# Reading a nanobody interface, swap by swap

The target is a nucleotidyltransferase domain-containing protein from Eisenbergiella tayi, possibly just one domain of it. The binder is a 119-residue nanobody.

Target sequence: MQELLLTDEIVDRIKVEAIDLVKDIMGVNLVQVILYGSCARGDFTDDSDIDIALLINCDRMEAKKYEDGLASAATELAMKYFAIVNFVSPL

Starting nanobody: QVQLQESGGGLVQAGGSLRLSCAASGSVSGINAMGWYRQAPGKLRELVAAIMSGGATAYADSVKGRFTISRDNAKNTVYLQMNSLKAEDTAVYYCNALAIIRGRRFSYWGQGTQVTVSS

Backbone model:
């Protein structure tokens, strides 16, 4: 048994790996990846989610095709870092 | 507390199949995710497959299309169906569970089960 804690170093690693995973999923339709929320401000706690906004170059119907891949990426990061990663696409 | 019991490992010829099982007991309502890692001698432990309590899954690229993770919620058991096995799949396979207990995040490991693929 091991207790897992969220640190600045872990947040930075998650951000880098999330960028790589999402690029593989979305390709040319991915414009920008933006960390936001408490992790971007630096006032996160051990139970904070990691909120990542995806700026995309496609409509909502096309974006739905990536939902399974993004869920898979979040699952991989959750298992590796025990961190809850939320991917959102602002309108 | 969560306890994990792995089973199903063994010796198999290349091209064959095995099914690993991992039964969870104890504080199972707090389990958020379960999955399988593997470690070959001289190599780092790597994620093979994972399944979240909501059903989302992930797989290592090297096993996609050959391995399938599944869960029986009634038995608190996850399975790894391994098909088209290759020599490079030889490793100790570890079950891992991530649990939230009283707001704190814990990782639990099984003892490991050996999978050996002969050519």
């Amino acid at each position: 048994m091991q207790e897992l804690l969220l640190t600045d170093e872990i947040v930075d690693r998650i951000k880098v790996e999330a960028i790589d995973l999402v690029k593989d999923i979305m390709g040319v339709n991915l414009v920008q990846v933006i960390l936001y929320g408490s992790c971007a401000r630096g006032d996160f706690t051990d139970d904070s989610d990691i909120d990542i906004a995806l700026l995309i170059n496609c409509d909502r119907m096309e974006a739905k095709k990536y939902e399974d891949g993004l869920a898979s990426a979040a699952t991989e990061l959750a298992m590796k870092y025990f961190a809850i990663v939320n991917f959102v696409s602002p309108l | 507390q969560v306890q994990l019991q792995e089973s199903g490992g063994g010796l198999v010829q290349a091209g064959g199949s095995l099914r690993l099982s991992c039964a969870a007991s104890g504080s199972v309502s707090g389990i958020n995710a379960m999955g399988w890692y593997r470690q070959a001698p001289g190599k780092l432990r790597e994620l093979v497959a994972a399944i979240m309590s909501g059903g989302a899954t992930a797989y290592a690229d090297s096993v996609k299309g050959r391995f399938t993770i599944s869960r029986d919620n009634a038995k608190n058991t996850v399975y790894l169906q391994m098909n088209s096995l290759k020599a490079e799949d030889t490793a100790v396979y570890y079950c891992n569970a991530l649990a939230i207990i009283r707001g704190r995040r814990f990782s639990y490991w099984g003892q490991g089960t050996q999978v050996t693929v002969s050519s």

The site combines the target's helical residues E3, L4, A71, S72, T75, E76 and A78 to K80 with its loop residues D46, D47 and F82 to I84. Numbering is sequential along each chain and follows no antibody scheme.

All structures and binding outcomes here are computed, and none is measured in the laboratory. Each variant is compared with the parent, the best design up to that point.

## 1. L98V

The binder's L98, in CDR3, rests against target M79 and F82. Suppose L98V were present. Would we predict a poorer binder?

Result: Yes, a much poorer one. No reliable pose emerges, so we keep the parent. Valine is shorter and branches nearer the backbone, and may fail to reach these hydrophobic partners.

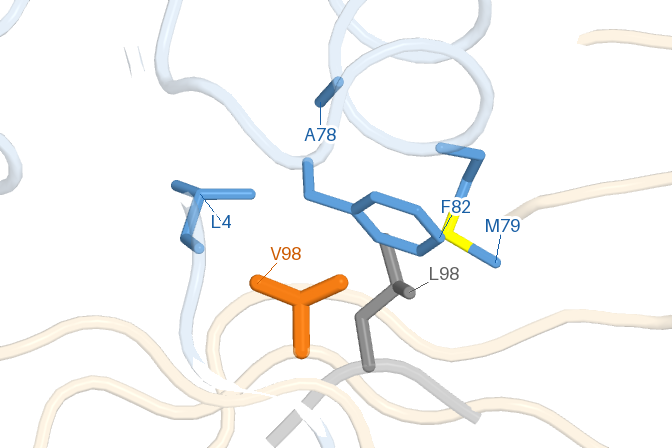
L98V beside target A78, M79 and F82, with the old side chain gray, the new one orange and target residues blue. In every panel, a dashed line is a polar contact in that particular model; the text goes by what most predictions agree on, which may be fewer bonds.

## 2. F106Y

In CDR3, F106 touches target M1 and E3. Does F106Y compromise predicted recognition?

Result: Yes, severely, and the parent stays. The binder cannot be placed with confidence. The added hydroxyl may be hard to accommodate, but the contacts do not explain so large a loss.

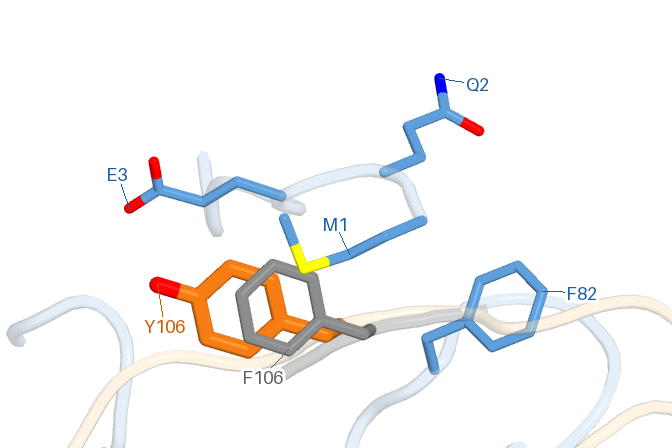
F106Y with target M1, Q2, E3 and F82.

## 3. A33V/T57S/R104L

A33 in CDR1 grazes target M79, T57 in CDR2 brushes target S72 and T75, and R104 in CDR3 forms a salt bridge with target E3. Is predicted binding lower or higher after A33V/T57S/R104L?

Result: Much lower, with no dependable pose, so all three swaps are dropped. Leucine cannot form the salt bridge and valine may crowd its surroundings, but we cannot separate their effects.

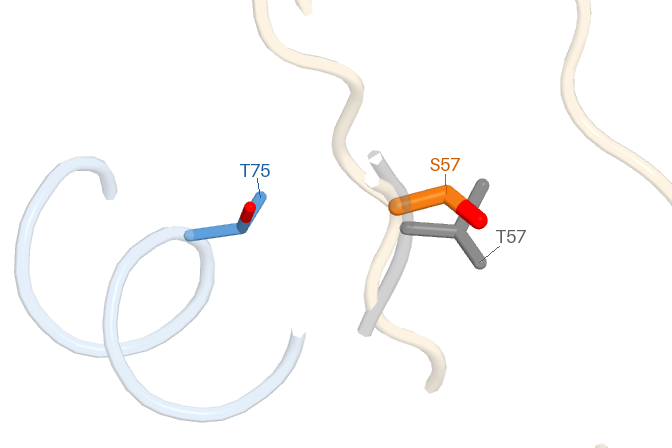
T57S next to target T75.

## 4. R105M

R105 in CDR3 pairs its backbone with that of target L4, hydrogen-bonds to the backbone of target D46, D47 and F82, and lies against D47 and F82. Does R105M confer improved recognition in the prediction?

Result: No, recognition worsens sharply. The pose becomes uncertain, and the parent stands. Methionine offers length without charge or side-chain hydrogen-bond donors, which this acidic region probably needs.

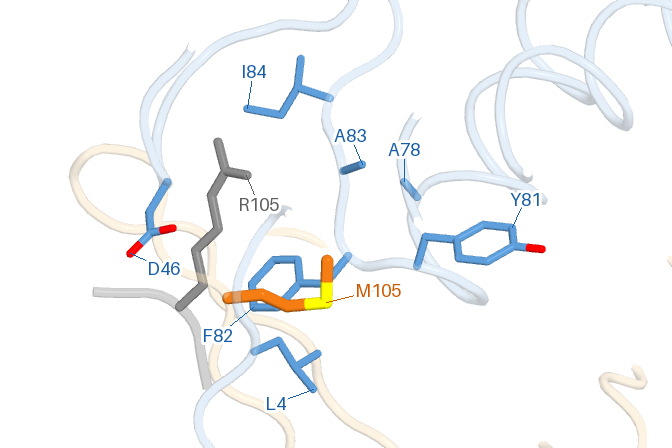
R105M laid onto the parent's pose, near target L4, D46 and F82.

## 5. I100V

I100 in CDR3 leans on target F82. With I100V in place, would we expect a poorer binder?

Result: No, a better one, which becomes the parent. V100 still meets target F82, and the binder's R105 gains a salt bridge with target D46. Trimming one carbon may let the loop settle more favorably.

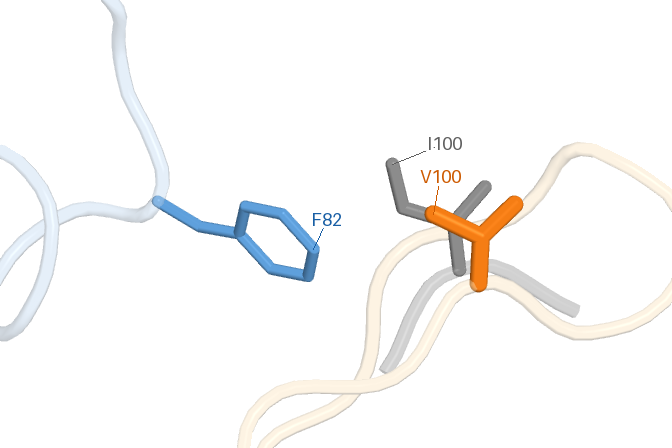
I100V beside target F82, with the old binder laid onto the new pose.

## 6. M52R/L98D/Y108F

M52 in CDR2 covers target T75 and A78. In CDR3, L98 meets target M79 and F82, and Y108 touches target M1. Does M52R/L98D/Y108F compromise modelled recognition?

Result: Yes, badly. No trustworthy complex emerges, and we keep the parent. Placing charges against a largely nonpolar surface is a plausible cause, though no swap is isolated.

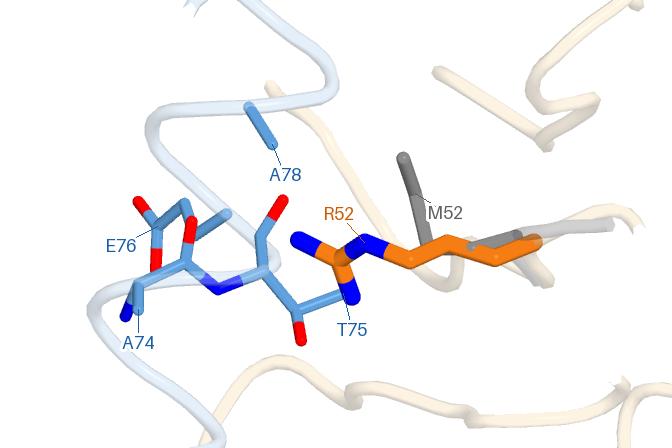
M52R laid onto the parent's pose, near target T75, E76 and A78.

## 7. M52A

The binder's M52 lies across target T75 and A78. Is computed binding lower or higher after M52A?

Result: Lower, so the parent stays. A52 keeps target T75 but loses A78. The binder's A33, Y37 and L47 gain contact with target M79, while L98 loses it, N32 leaves target F82 and A58 leaves target T75. The rearrangement apparently fails to repay the lost packing.

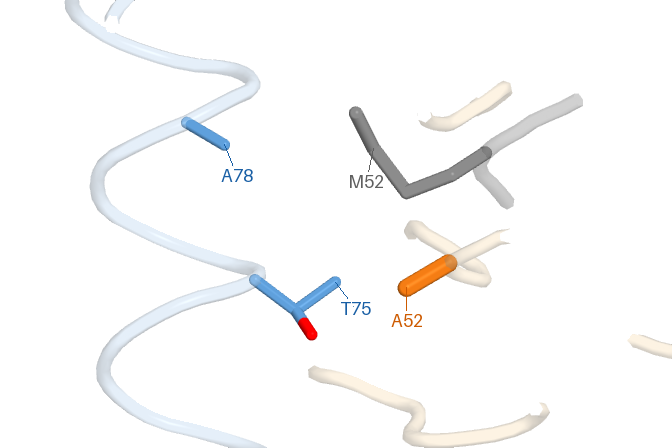
M52A beside target T75 and A78.

## 8. N96Y/L98F/R104K

Within CDR3, N96 touches target M79, L98 touches target M79 and F82, and R104 makes a salt bridge with target E3. Does N96Y/L98F/R104K improve predicted recognition?

Result: No, it worsens greatly, and the swaps are discarded. The binder has no reliable placement. Lysine preserves the charge, so crowding by two new rings is a reasonable but unproven explanation.

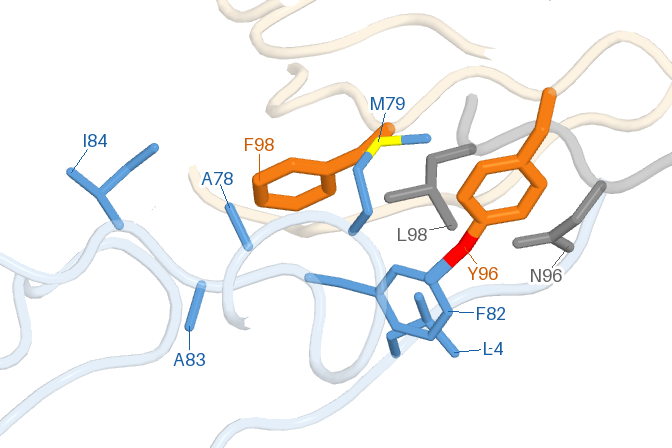
L98F and N96Y near target A78, M79 and F82.

## 9. A33K

The binder's A33 sits at the edge of contact with target M79. Suppose we introduce A33K. Would the modelled binder be poorer?

Result: Yes, far poorer, with no credible pose, and the parent remains. A long, charged side chain probably fits badly here. Together with the loss in the variant containing A33V, this suggests that space is limited.

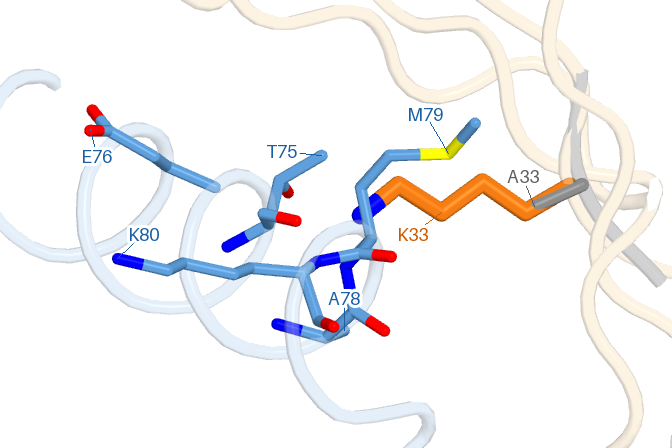
A33K laid onto the parent's pose, near target E76, M79 and K80.

## 10. V28T/N32Y/M52A

In CDR1, V28 has no consistent target contact and N32 touches target F82. M52 meets target T75 and A78. Does V28T/N32Y/M52A compromise predicted recognition?

Result: No, recognition improves, and all three swaps carry forward. T28 still has no steady partner, A52 keeps target T75, and Y32 reaches target A78 and I84. Contacts around target M79 shift much as in variant 7.

Since M52A alone hurts on the same parent, the gain appears to need one or both CDR1 swaps. The tyrosine may cover the surface at target A78 that methionine vacates.

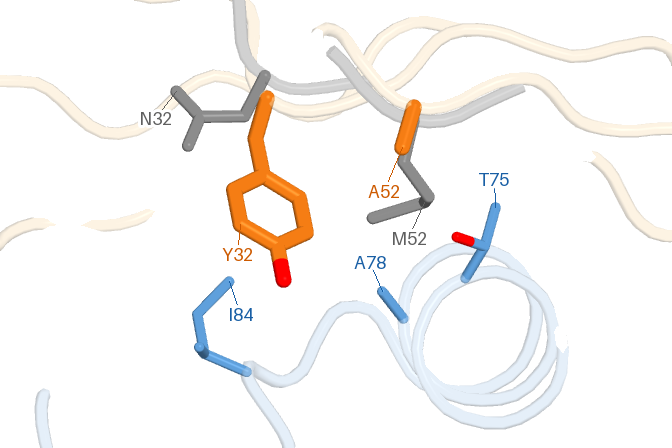
N32Y and M52A with target T75, A78 and I84, the old binder laid onto the new pose.

## 11. G35L

G35 in CDR1 makes only glancing contact with target M79. Is predicted binding lower or higher after G35L?

Result: Much lower, and we keep the parent. No convincing pose is found. Glycine may provide the room that target M79 needs, and leucine would fill it.

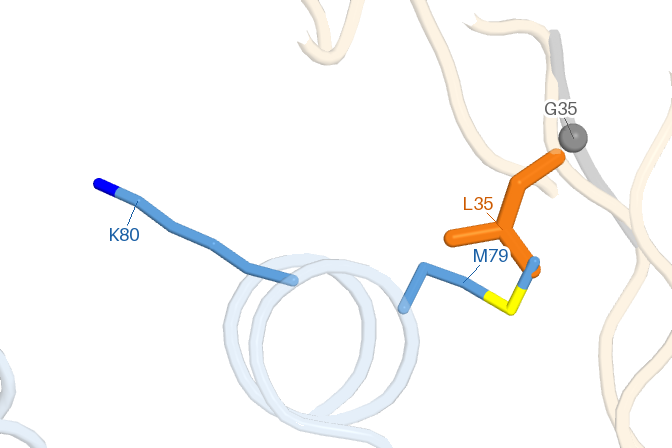
G35L laid onto the parent's pose, beside target M79 and K80.

## 12. L98H

In the current parent, L98 rests on target A78 and F82. Does L98H confer better computed recognition?

Result: No, recognition is far worse, and leucine stays. H98 touches target M79 and F82 and hydrogen-bonds to the backbone of target A78. The binder's Y32 and R105 also gain hydrogen bonds, but Y32 loses target A78, N96 loses target F82 and V100 loses target I84.

New hydrogen bonds apparently cannot offset the disturbed packing. Every variant replacing L98 has fared badly, suggesting that both its shape and its nonpolar character matter.

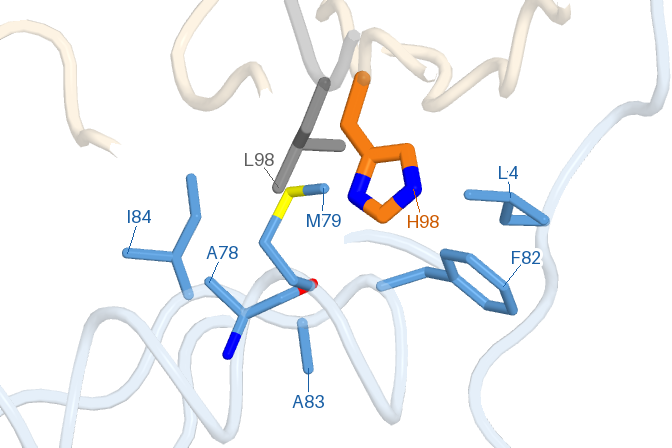
L98H among target A78, M79, F82 and I84.

## 13. A52S/A56S/S107W

In CDR2, A52 touches target T75 and A56 touches target A71. S107 in CDR3 pairs backbones with target Q2 and contacts target L4 and F82. Suppose A52S/A56S/S107W were present. Would we predict a poorer binder?

Result: No, about as good as before, so the parent is retained. S52 only skims target T75, and S56 keeps target A71. W107 meets target L4 and F82 but lacks the backbone bond to Q2. These positions may be tolerant, or gains and losses may cancel.

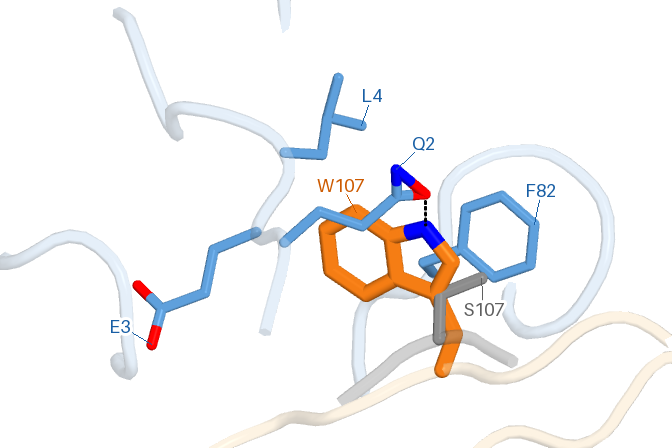
S107W with target Q2, E3, L4 and F82.

## 14. M34I

M34 in CDR1 has marginal contact with target M79. Does M34I compromise modelled recognition?

Result: No, recognition improves greatly, giving a new parent. I34 itself remains marginal to the interface. The binder's Y37 and L98 gain packing against target M79, while N96 loses it and S107 leaves target F82.

This position usually points into a nanobody's core, so isoleucine may act by adjusting the strand that carries A33 and G35. Its direct contacts do not explain the gain.

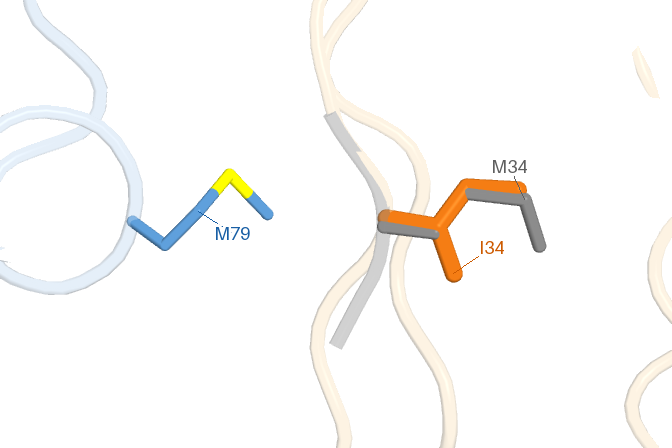
M34I near target M79.

## 15. Y32R/R105K/Y108K

The binder's Y32 contacts target A78 and I84, and Y108 contacts target M1. R105 hydrogen-bonds to the backbone of target L4, D46 and F82 and lies along target L4, A83 and I84. Is predicted binding lower or higher after Y32R/R105K/Y108K?

Result: Higher, and this becomes the parent. R32 keeps only target I84, and K108 has no lasting partner. K105 preserves the hydrogen bonds and adds one from its backbone to target D47.

The binder's S107 and W109 gain hydrogen bonds to target E3, although R104 loses a salt bridge with target D47, F106 leaves target M1, and S107 loses its bond to target Q2. Added positive charge may suit this acidic region, but no single swap earns the credit.

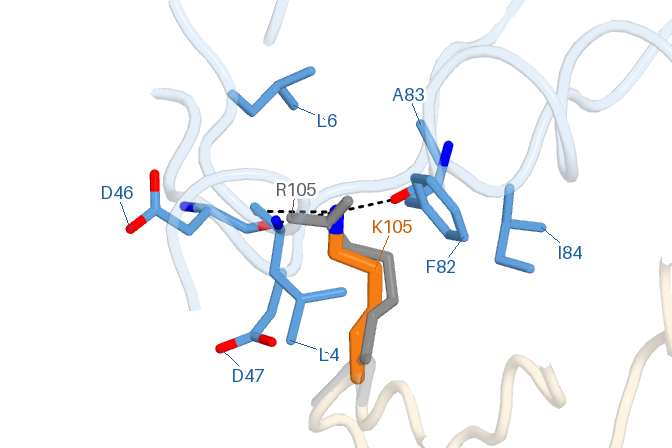
R105K with target L4, D46, D47 and F82.

## 16. R32Y

The binder's R32 lies against target I84. Does R32Y confer improved recognition in the prediction?

Result: No, recognition is essentially unchanged, and R32 stays. Y32 touches target A78 as well as I84, without a clear benefit. The gain in variant 15 therefore probably comes from R105K, Y108K or both.

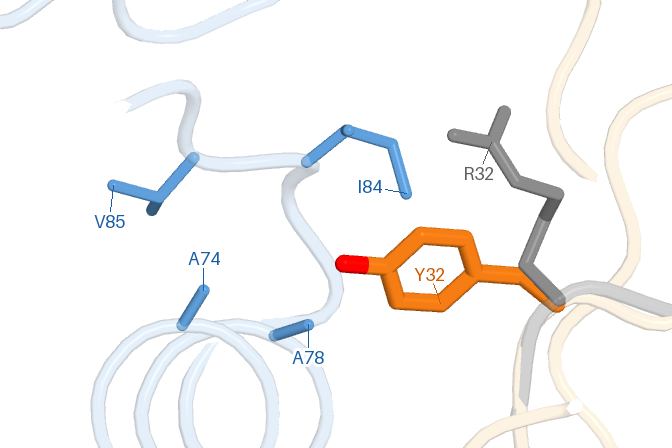
R32Y near target A74, A78, I84 and V85.

## What does this target want?

The best design is variant 15, which carries V28T/N32R/M34I/M52A/I100V/R105K/Y108K. It has a confidently modelled interface and is predicted to bind far better than the starting nanobody.

Final nanobody: QVQLQESGGGLVQAGGSLRLSCAASGSTSGIRAIGWYRQAPGKLRELVAAIASGGATAYADSVKGRFTISRDNAKNTVYLQMNSLKAEDTAVYYCNALAVIRGRKFSKWGQGTQVTVSS

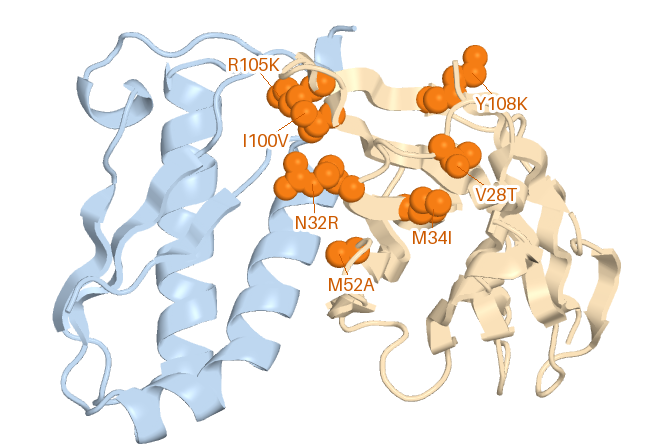
The final complex, with the target pale blue, the binder pale orange and side chains that differ from the start as orange spheres.

The predictions favor a close, largely nonpolar fit around target A78, M79 and F82. The binder supplies it through L98, supported by A33, Y37, L47, A50 and N96, with Y37 also hydrogen-bonding to the target's backbone at M79. They favor small residues at binder positions 33 and 35, isoleucine at 34, and valine at 100, which ends up against target I84. Tyrosine or arginine serves at 32, and alanine at 52 is favored only in combination with other swaps.

Near target D46 and D47, the predictions favor a positively charged hydrogen-bond donor, lysine or arginine, at binder position 105. Beside it, the binder's S107 and W109 offer hydrogen bonds to target E3.

The changes to avoid, on these predictions, are replacing L98, adding bulk at 33 or 35, making 105 nonpolar, and putting tyrosine in place of F106.